Side-chain replacements in a nanobody directed at a RelE/ParE family toxin

A lone tryptophan, lying in a strand just ahead of an acidic helix, marked the site studied on the target, a type II toxin-antitoxin system RelE/ParE family toxin from Planctomycetota. All structures and effects on binding were computed, and none was tested by experiment.

Target sequence: MAQLRWSLQAAQDLEDICEFLARNSPQFACVFAQRAMTIIESIPDQPRLGSIVPEYNRPELRERLLYNYRIIYRLHGETVQIVTITHGARLLASDLLSEDG

Starting nanobody: QVQLVESGGGLVQAGGSLRLSCAASGRTDSIKSMGWFRQAPGKEREIVGAILLEFNITYYADSVRGRVTISRDYAQNTVYLQMNSLKPEDTAVYYCAALLRGGNNRIGNAADYDYWGQGTQVTVSS

Predicted complex (target, then binder):
């Protein structure tokens, strides 16, 4: 079973998304947060269940989908790092694969 | 309108453990995250870790990853920093800080934190 680690970016993304959703529907923001955490906490049990991120096609960079959001994570040894949570319509930055973070 | 009080600092031998506490009072319902920061003599204040209170999501700086744990009392107004396998390099004044409401506030940026405690000294002897 791999260990789960949050990048600073991913922690910030979750907070920002939940605040954005809560402006329109506090109830949906709560549902989103619960489902996001359920998915993320399940990743260490089955790290390869998520699809390879097609923009990079690297086997260590995976994603799980939740509504219109992508939960992007990286596999590194015995660690699963949550890298970012981003809206599906957004292009991923080229430096997302950096290991510095 | 938020007051933060740290406790639990002290002198410990290398390899030892300490548990710091941060008690929050006042308008604590507006706090989104609590951060632990430290400042060693002659160095800038740096993040140790943070907790997003709504989700219990924790972040840890690479320099302490695997050696510290941030937790929260179910009764809510206290956040803890458990430090294990302490090294002389961990010697610093440790501060707890609170980040309010949204906007573009960055969890890792000390300048964005709204309230700060007085700090508690941690000294790790070799």
């Amino acid at each position: 079973m791999a260990q789960l680690r949050w990048s600073l970016q991913a922690a910030q993304d979750l907070e920002d998304i939940c605040e954005f959703l809560a402006r329109n529907s506090p109830q949906f923001a709560c549902v989103f947060a619960q489902r996001a955490m359920t998915i993320i906490e399940s990743i260490p049990d089955q790290p390869r269940l998520g699809s390879i991120v097609p923009e990079y096609n690297r086997p260590e960079l995976r994603e799980r989908l939740l509504y219109n959001y992508r939960i992007i994570y990286r596999l590194h040894g015995e660690t699963v790092q949550i890298v970012t949570i981003t809206h599906g319509a957004r292009l991923l930055a080229s430096d997302l694969l950096s290991e510095d973070g | 309108q938020v007051q933060l009080v740290e406790s639990g600092g002290g002198l410990v031998q290398a390899g030892g453990s300490l548990r710091l506490s941060c008690a929050a009072s006042g308008r604590t319902d507006s706090i989104k995250s609590m951060g632990w920061f430290r400042q060693a003599p002659g160095k800038e204040r740096e993040i140790v870790g943070a907790i997003l209170l709504e989700f219990n999501i924790t972040y840890y700086a690479d320099s302490v990853r695997g050696r510290v744990t941030i937790s929260r009392d179910y009764a809510q107004n206290t956040v803890y920093l458990q430090m294990n396998s302490l090294k002389p390099e961990d010697t610093a004044v440790y501060y707890c800080a609170a980040l309010l409401r949204g906007g573009n506030n960055r969890i890792g940026n000390a300048a964005d934190y709204d309230y700060w405690g007085q700090g508690t000294q941690v000294t790790v002897s070799s």

Residues were numbered sequentially along each chain, without an antibody scheme. Each step made replacements in the template, meaning the best nanobody so far.

Step 1. I107L altered a CDR3 isoleucine that lay against target L8, A11 and Q12 and hydrogen-bonded to Q12 through its backbone. The replacement was predicted to be neutral, and the template was kept. Leucine made the same contacts, suggesting that either aliphatic shape suited this surface.

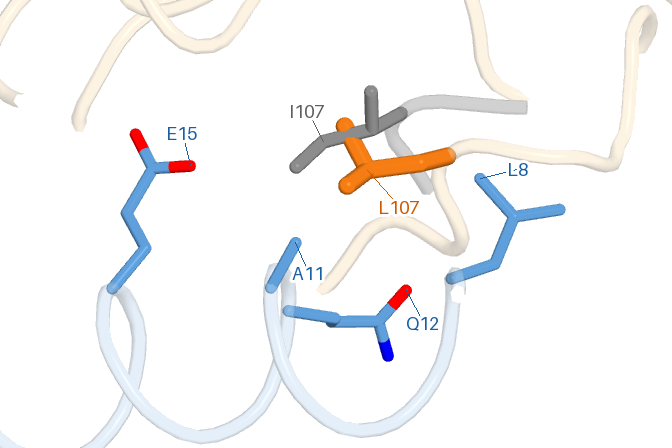
I107L, with the old side chain in gray, the new one in orange, and target L8, A11, Q12 and E15 in blue. The close-ups each come from a single predicted structure, whose polar contacts are dashed; the description keeps to bonds found in a majority of the models.

Step 2. Y59F and N105F changed a CDR2 tyrosine resting on target L8 and a CDR3 asparagine with a backbone hydrogen bond to target Q12. The variant scored far below the template and was discarded. It could not be placed reliably, so the lost hydroxyl and the added ring both remained possible causes.

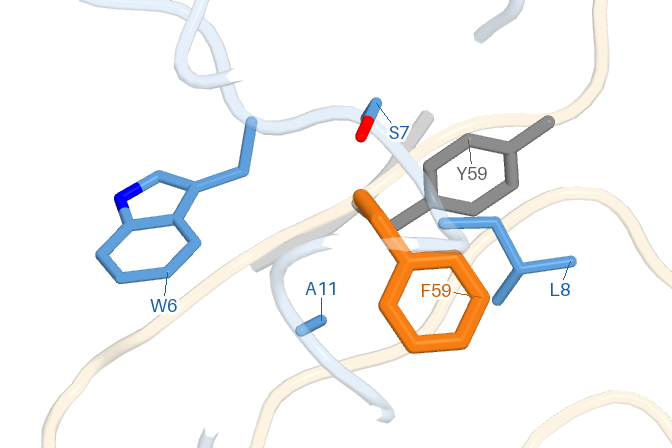
Y59F beside target W6, S7, L8 and A11.

Step 3. L52F enlarged a CDR2 leucine that touched target A11. Predicted affinity was essentially unchanged, and leucine stayed. The ring reached target A11, Q12 and E15, and binder K32 gained a salt bridge to target D16, but binder I107 left A11. The gains and the loss may have cancelled.

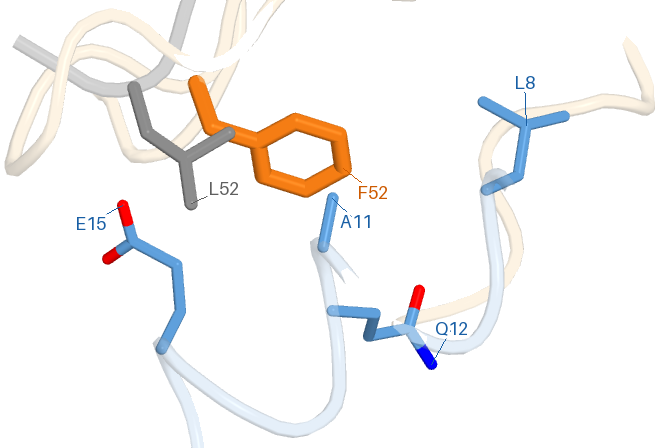
L52F with target L8, A11, Q12 and E15.

Step 4. L52N, Y59Q and N105H replaced residues contacting target A11, L8 and Q12, respectively. The set was predicted to be strongly deleterious and was dropped. No dependable binding geometry emerged. Removing two packing side chains may have contributed, although no replacement was isolated.

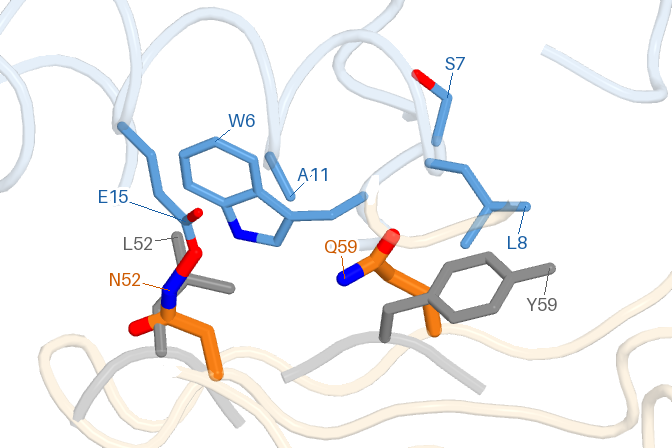
Y59Q and L52N near target W6, L8, A11 and E15.

Step 5. G108Y put a large ring on a CDR3 glycine that only grazed target L8. Predicted affinity fell sharply, and the template stood. The modelled complex was uncertain; the loop may have lacked room for tyrosine or needed the backbone freedom of glycine.

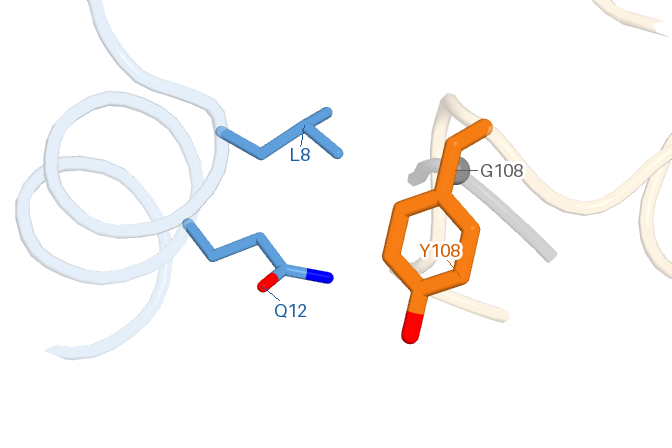
G108Y next to target L8 and Q12.

Step 6. R101E, G102R and G108V changed three CDR3 residues, the first two marginally touching target E19 and the third L8. The variant scored below the template and was set aside. Its placement was unreliable, but a carboxylate near acidic E19, or a side chain at binder position 108, could have been unfavorable.

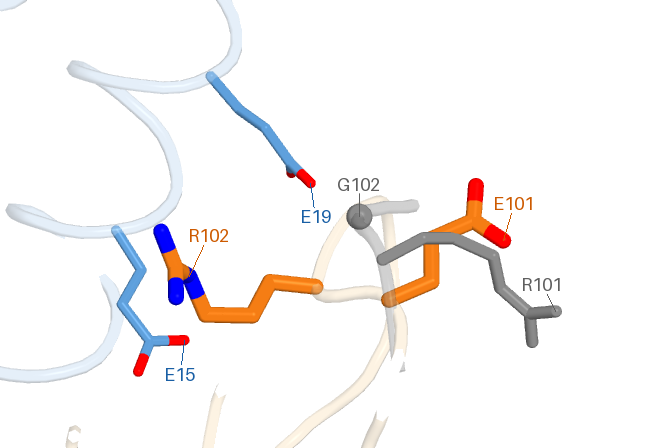
G102R and R101E with target E15 and E19.

Step 7. G102R was paired with Y113P in CDR3; the glycine had brushed target E19, while the tyrosine had no persistent target contact. Predicted affinity rose greatly, and the variant became the template. R102 still only brushed E19, but binder R106 now lay against target Q12 and formed salt bridges with D13 and D16, while binder I107 lost its packing. The benefit was probably indirect, a loop rearrangement presenting arginine to the acidic helix, and could not be assigned to either replacement alone.

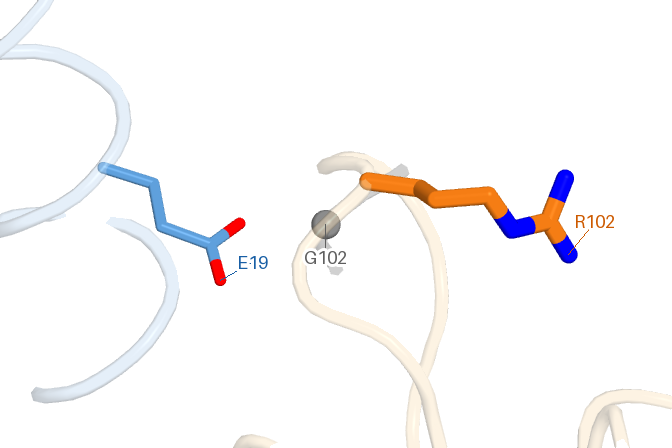
G102R beside target E19.

Step 8. F55Y added a hydroxyl to the CDR2 ring seated against target L14, C18, A33 and M37. It scored far below the template and was not retained. Tyrosine kept only C18 and A33. Although binder I57 gained target L14, the R106 bridge to target D13 and a backbone hydrogen bond from binder G108 to target Q12 disappeared. In this orientation, the nonpolar patch apparently accommodated a hydroxyl poorly.

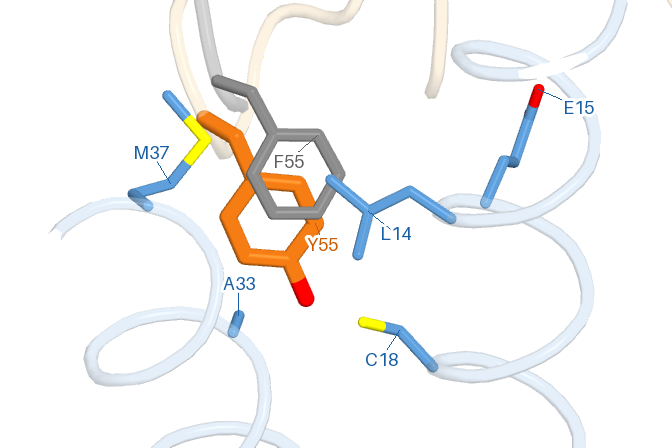
F55Y among target L14, C18, A33 and M37.

Step 9. I57M replaced the CDR2 isoleucine contacting target W6 and M37. A steep fall in predicted affinity left the template unchanged. No trustworthy complex was obtained, but flexible methionine may have fitted this surface less well than compact, branched isoleucine.

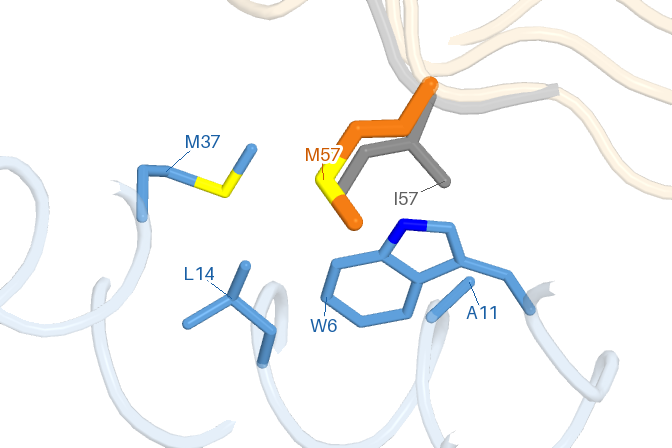
I57M overlaid on the template's pose, with target W6, A11, L14 and M37.

Step 10. L52N, Y59I and G108L altered the leucine on target A11 and E15, the tyrosine on L8 and the glycine bonded to Q12. Together they were predicted to be strongly deleterious and were rejected. N52 hydrogen-bonded to target E15, I59 met W6 and L108 met L8. These contacts evidently did not offset the losses, which included the Q12 bond, binder K32's packing on target E19 and the R106 bridge to target D13.

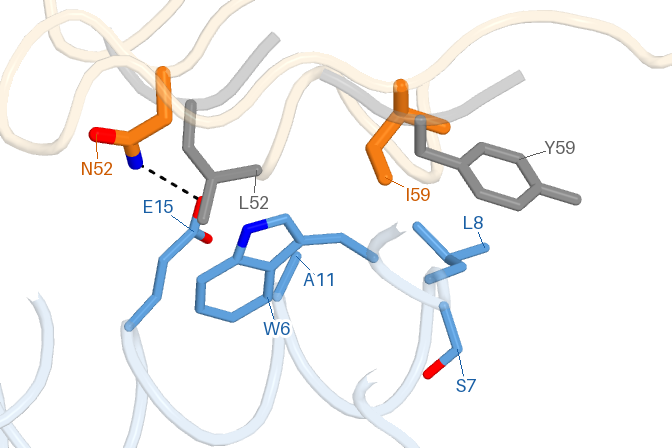
Y59I and L52N with target W6, L8, A11 and E15.

Step 11. K32H, F55L and I107S changed the CDR1 lysine salt-bridged to target E19, the ring on the nonpolar patch, and an isoleucine now skimming target L8 and Q12. The variant scored far below the template, which was kept. Its orientation was unresolved; weaker charge pairing and reduced nonpolar contact were both plausible causes.

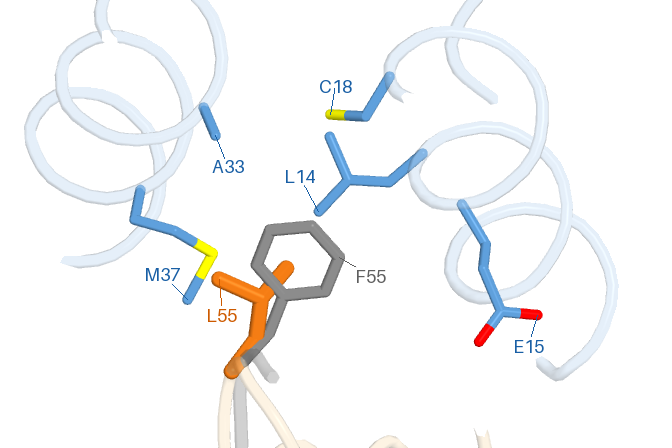
F55L overlaid on the template's pose, with target L14, C18, A33 and M37.

Step 12. K32L and T58L replaced the lysine lying across target E15 and E19 and a CDR2 threonine at the edge of target W6. Predicted affinity fell markedly, and neither was adopted. With no reliable complex to inspect, loss of the E19 salt bridge was a reasonable but unproven explanation.

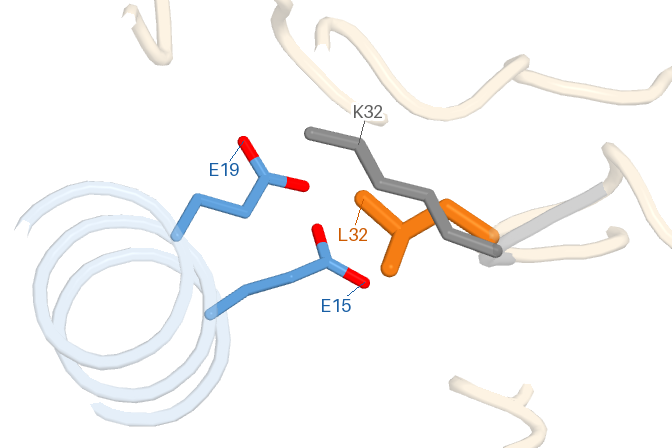
K32L overlaid on the template's pose, with target E15 and E19.

Step 13. R101I, N105H and R106I changed two residues in slight contact with target E19 and D16, respectively, and the arginine bridging D13 and D16. The combination was predicted to be highly deleterious and was discarded. The nanobody shifted: I106 lay on target A11, Q12 and E15, H105 grazed Q12, and I101 had no stable partner. Binder K32 also lost target E19, and binder L52 lost A11. Nonpolar packing seemed a poor substitute for charge pairing on this helix.

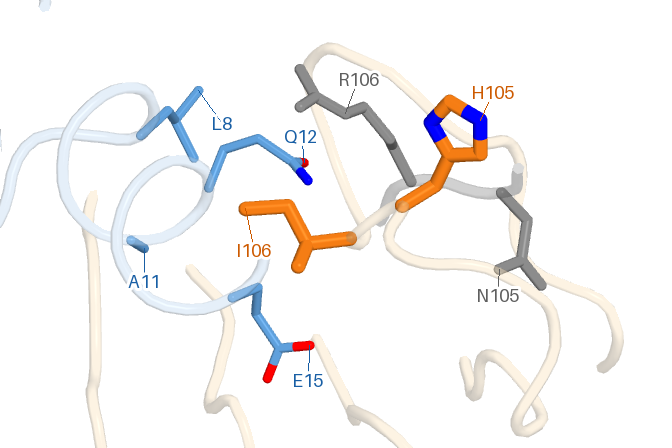
R106I and N105H near target L8, A11, Q12 and E15, with the old binder superposed on the new pose.

Step 14. E54R reversed the charge of a CDR2 residue that had no consistent target contact. The variant scored above the template and succeeded it. R54 rested on target E15, and new salt bridges joined binder K32 to target D16 and binder R101 to target E15. Binder L52 exchanged target E15 for Q12, while K32 lost packing on target E19 and I57 on target M37. Trading a negative charge for a positive one near the acidic helix probably improved electrostatic complementarity.

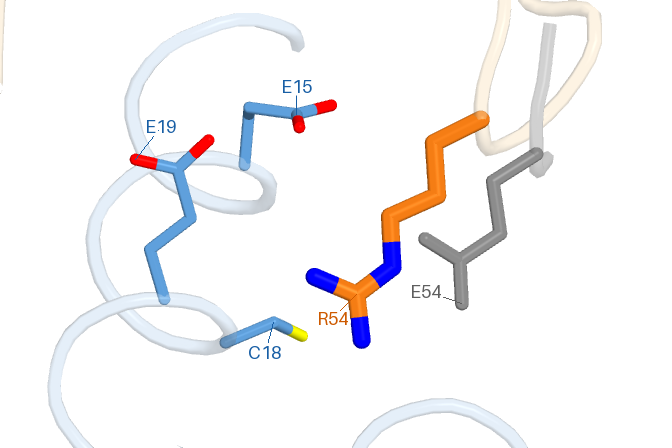
E54R with target E15, C18 and E19.

Step 15. F55H, Y59W and I107T altered the ring on target L14, C18 and A33, the tyrosine on L8, and the isoleucine whose backbone bonded to Q12. Predicted affinity fell steeply, so the template remained. The variant had no well-defined placement, and added polarity could not be separated from added bulk as the cause.

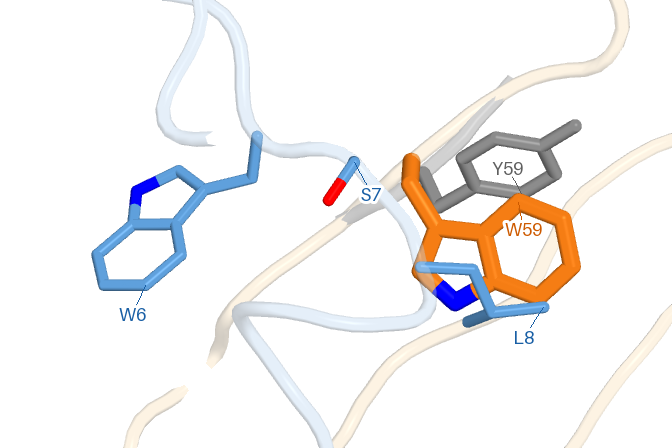
Y59W overlaid on the template's pose, with target W6, S7 and L8.

Step 16. F55S and N104P replaced the same ring and a CDR3 asparagine lying against target D16. The pair scored far below the template and was dropped. No credible arrangement was found. Serine may have left the nonpolar patch uncovered, or proline may have distorted the loop.

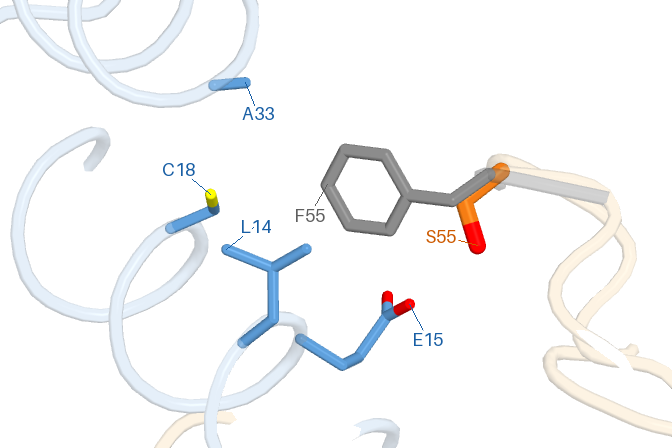
F55S overlaid on the template's pose, with target L14, E15, C18 and A33.

Step 17. L52N, F55Y and N56G changed three CDR2 residues: the leucine on target A11 and Q12, the ring on L14, C18 and A33, and an asparagine without a steady contact. The set was predicted to be beneficial and was carried forward. The nanobody shifted, and Y55 hydrogen-bonded to the backbone of target C18 while contacting C18, A29, C30 and A33. N52 bonded to target E15, and G56 lightly touched M37. Binder K32 traded its bridge to target D16 for one to E15, I57 moved from target W6 to L14 and E15, and R54 left E15. Since F55Y alone and other sets containing L52N had scored poorly, the gain appeared to depend on context. Glycine perhaps let the loop settle where the hydroxyl found a partner, but its effect was not isolated.

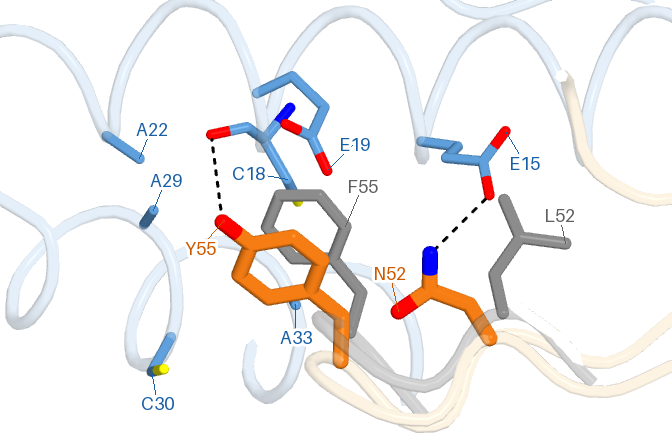
F55Y and L52N near target E15, C18, A29, C30 and A33, with the old binder superposed on the new pose.

The best design was that of step 17, carrying L52N, E54R, F55Y, N56G, G102R and Y113P. It scored far above the starting nanobody, and its interface was modelled with confidence.

Final sequence: QVQLVESGGGLVQAGGSLRLSCAASGRTDSIKSMGWFRQAPGKEREIVGAINLRYGITYYADSVRGRVTISRDYAQNTVYLQMNSLKPEDTAVYYCAALLRRGNNRIGNAADPDYWGQGTQVTVSS

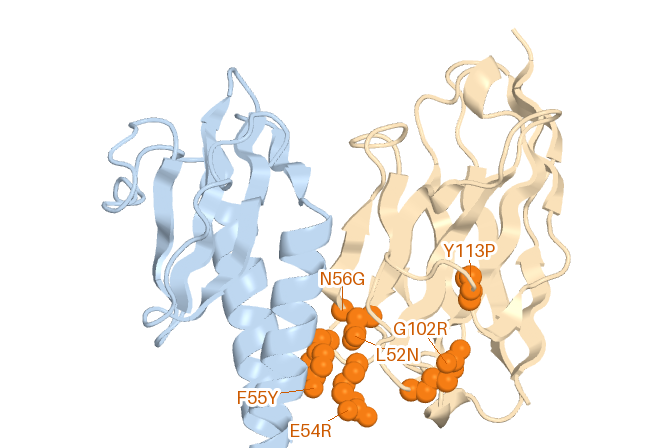
The whole final complex, with the target in pale blue, the binder in pale orange and side chains differing from the start as orange spheres.

Overall, the predictions favored a binder offering positive charge to the acidic helix and nonpolar side chains to the surfaces beside it. In the final model, binder K32, R101 and R106 paired with target E15, E19 and D16, respectively. An aromatic ring at binder position 55 covered the patch around target C18 and A33, branched I57 lay on target A11, L14 and E15, and Y59 covered target S7 and L8. Binder N52 and the backbone of aliphatic I107 supplied hydrogen bonds to the helix, while framework D62 and R65 reached target R5 and Q3.

The predictions disfavored methionine at binder position 57, tyrosine in place of G108, and a hydroxyl at 55 without accompanying loop changes, and they preferred arginine to glutamate at 54. Less directly, because the evidence came from combined replacements, they argued against removing the charges at 32, 101 and 106, shrinking the side chain at 55, or replacing Y59.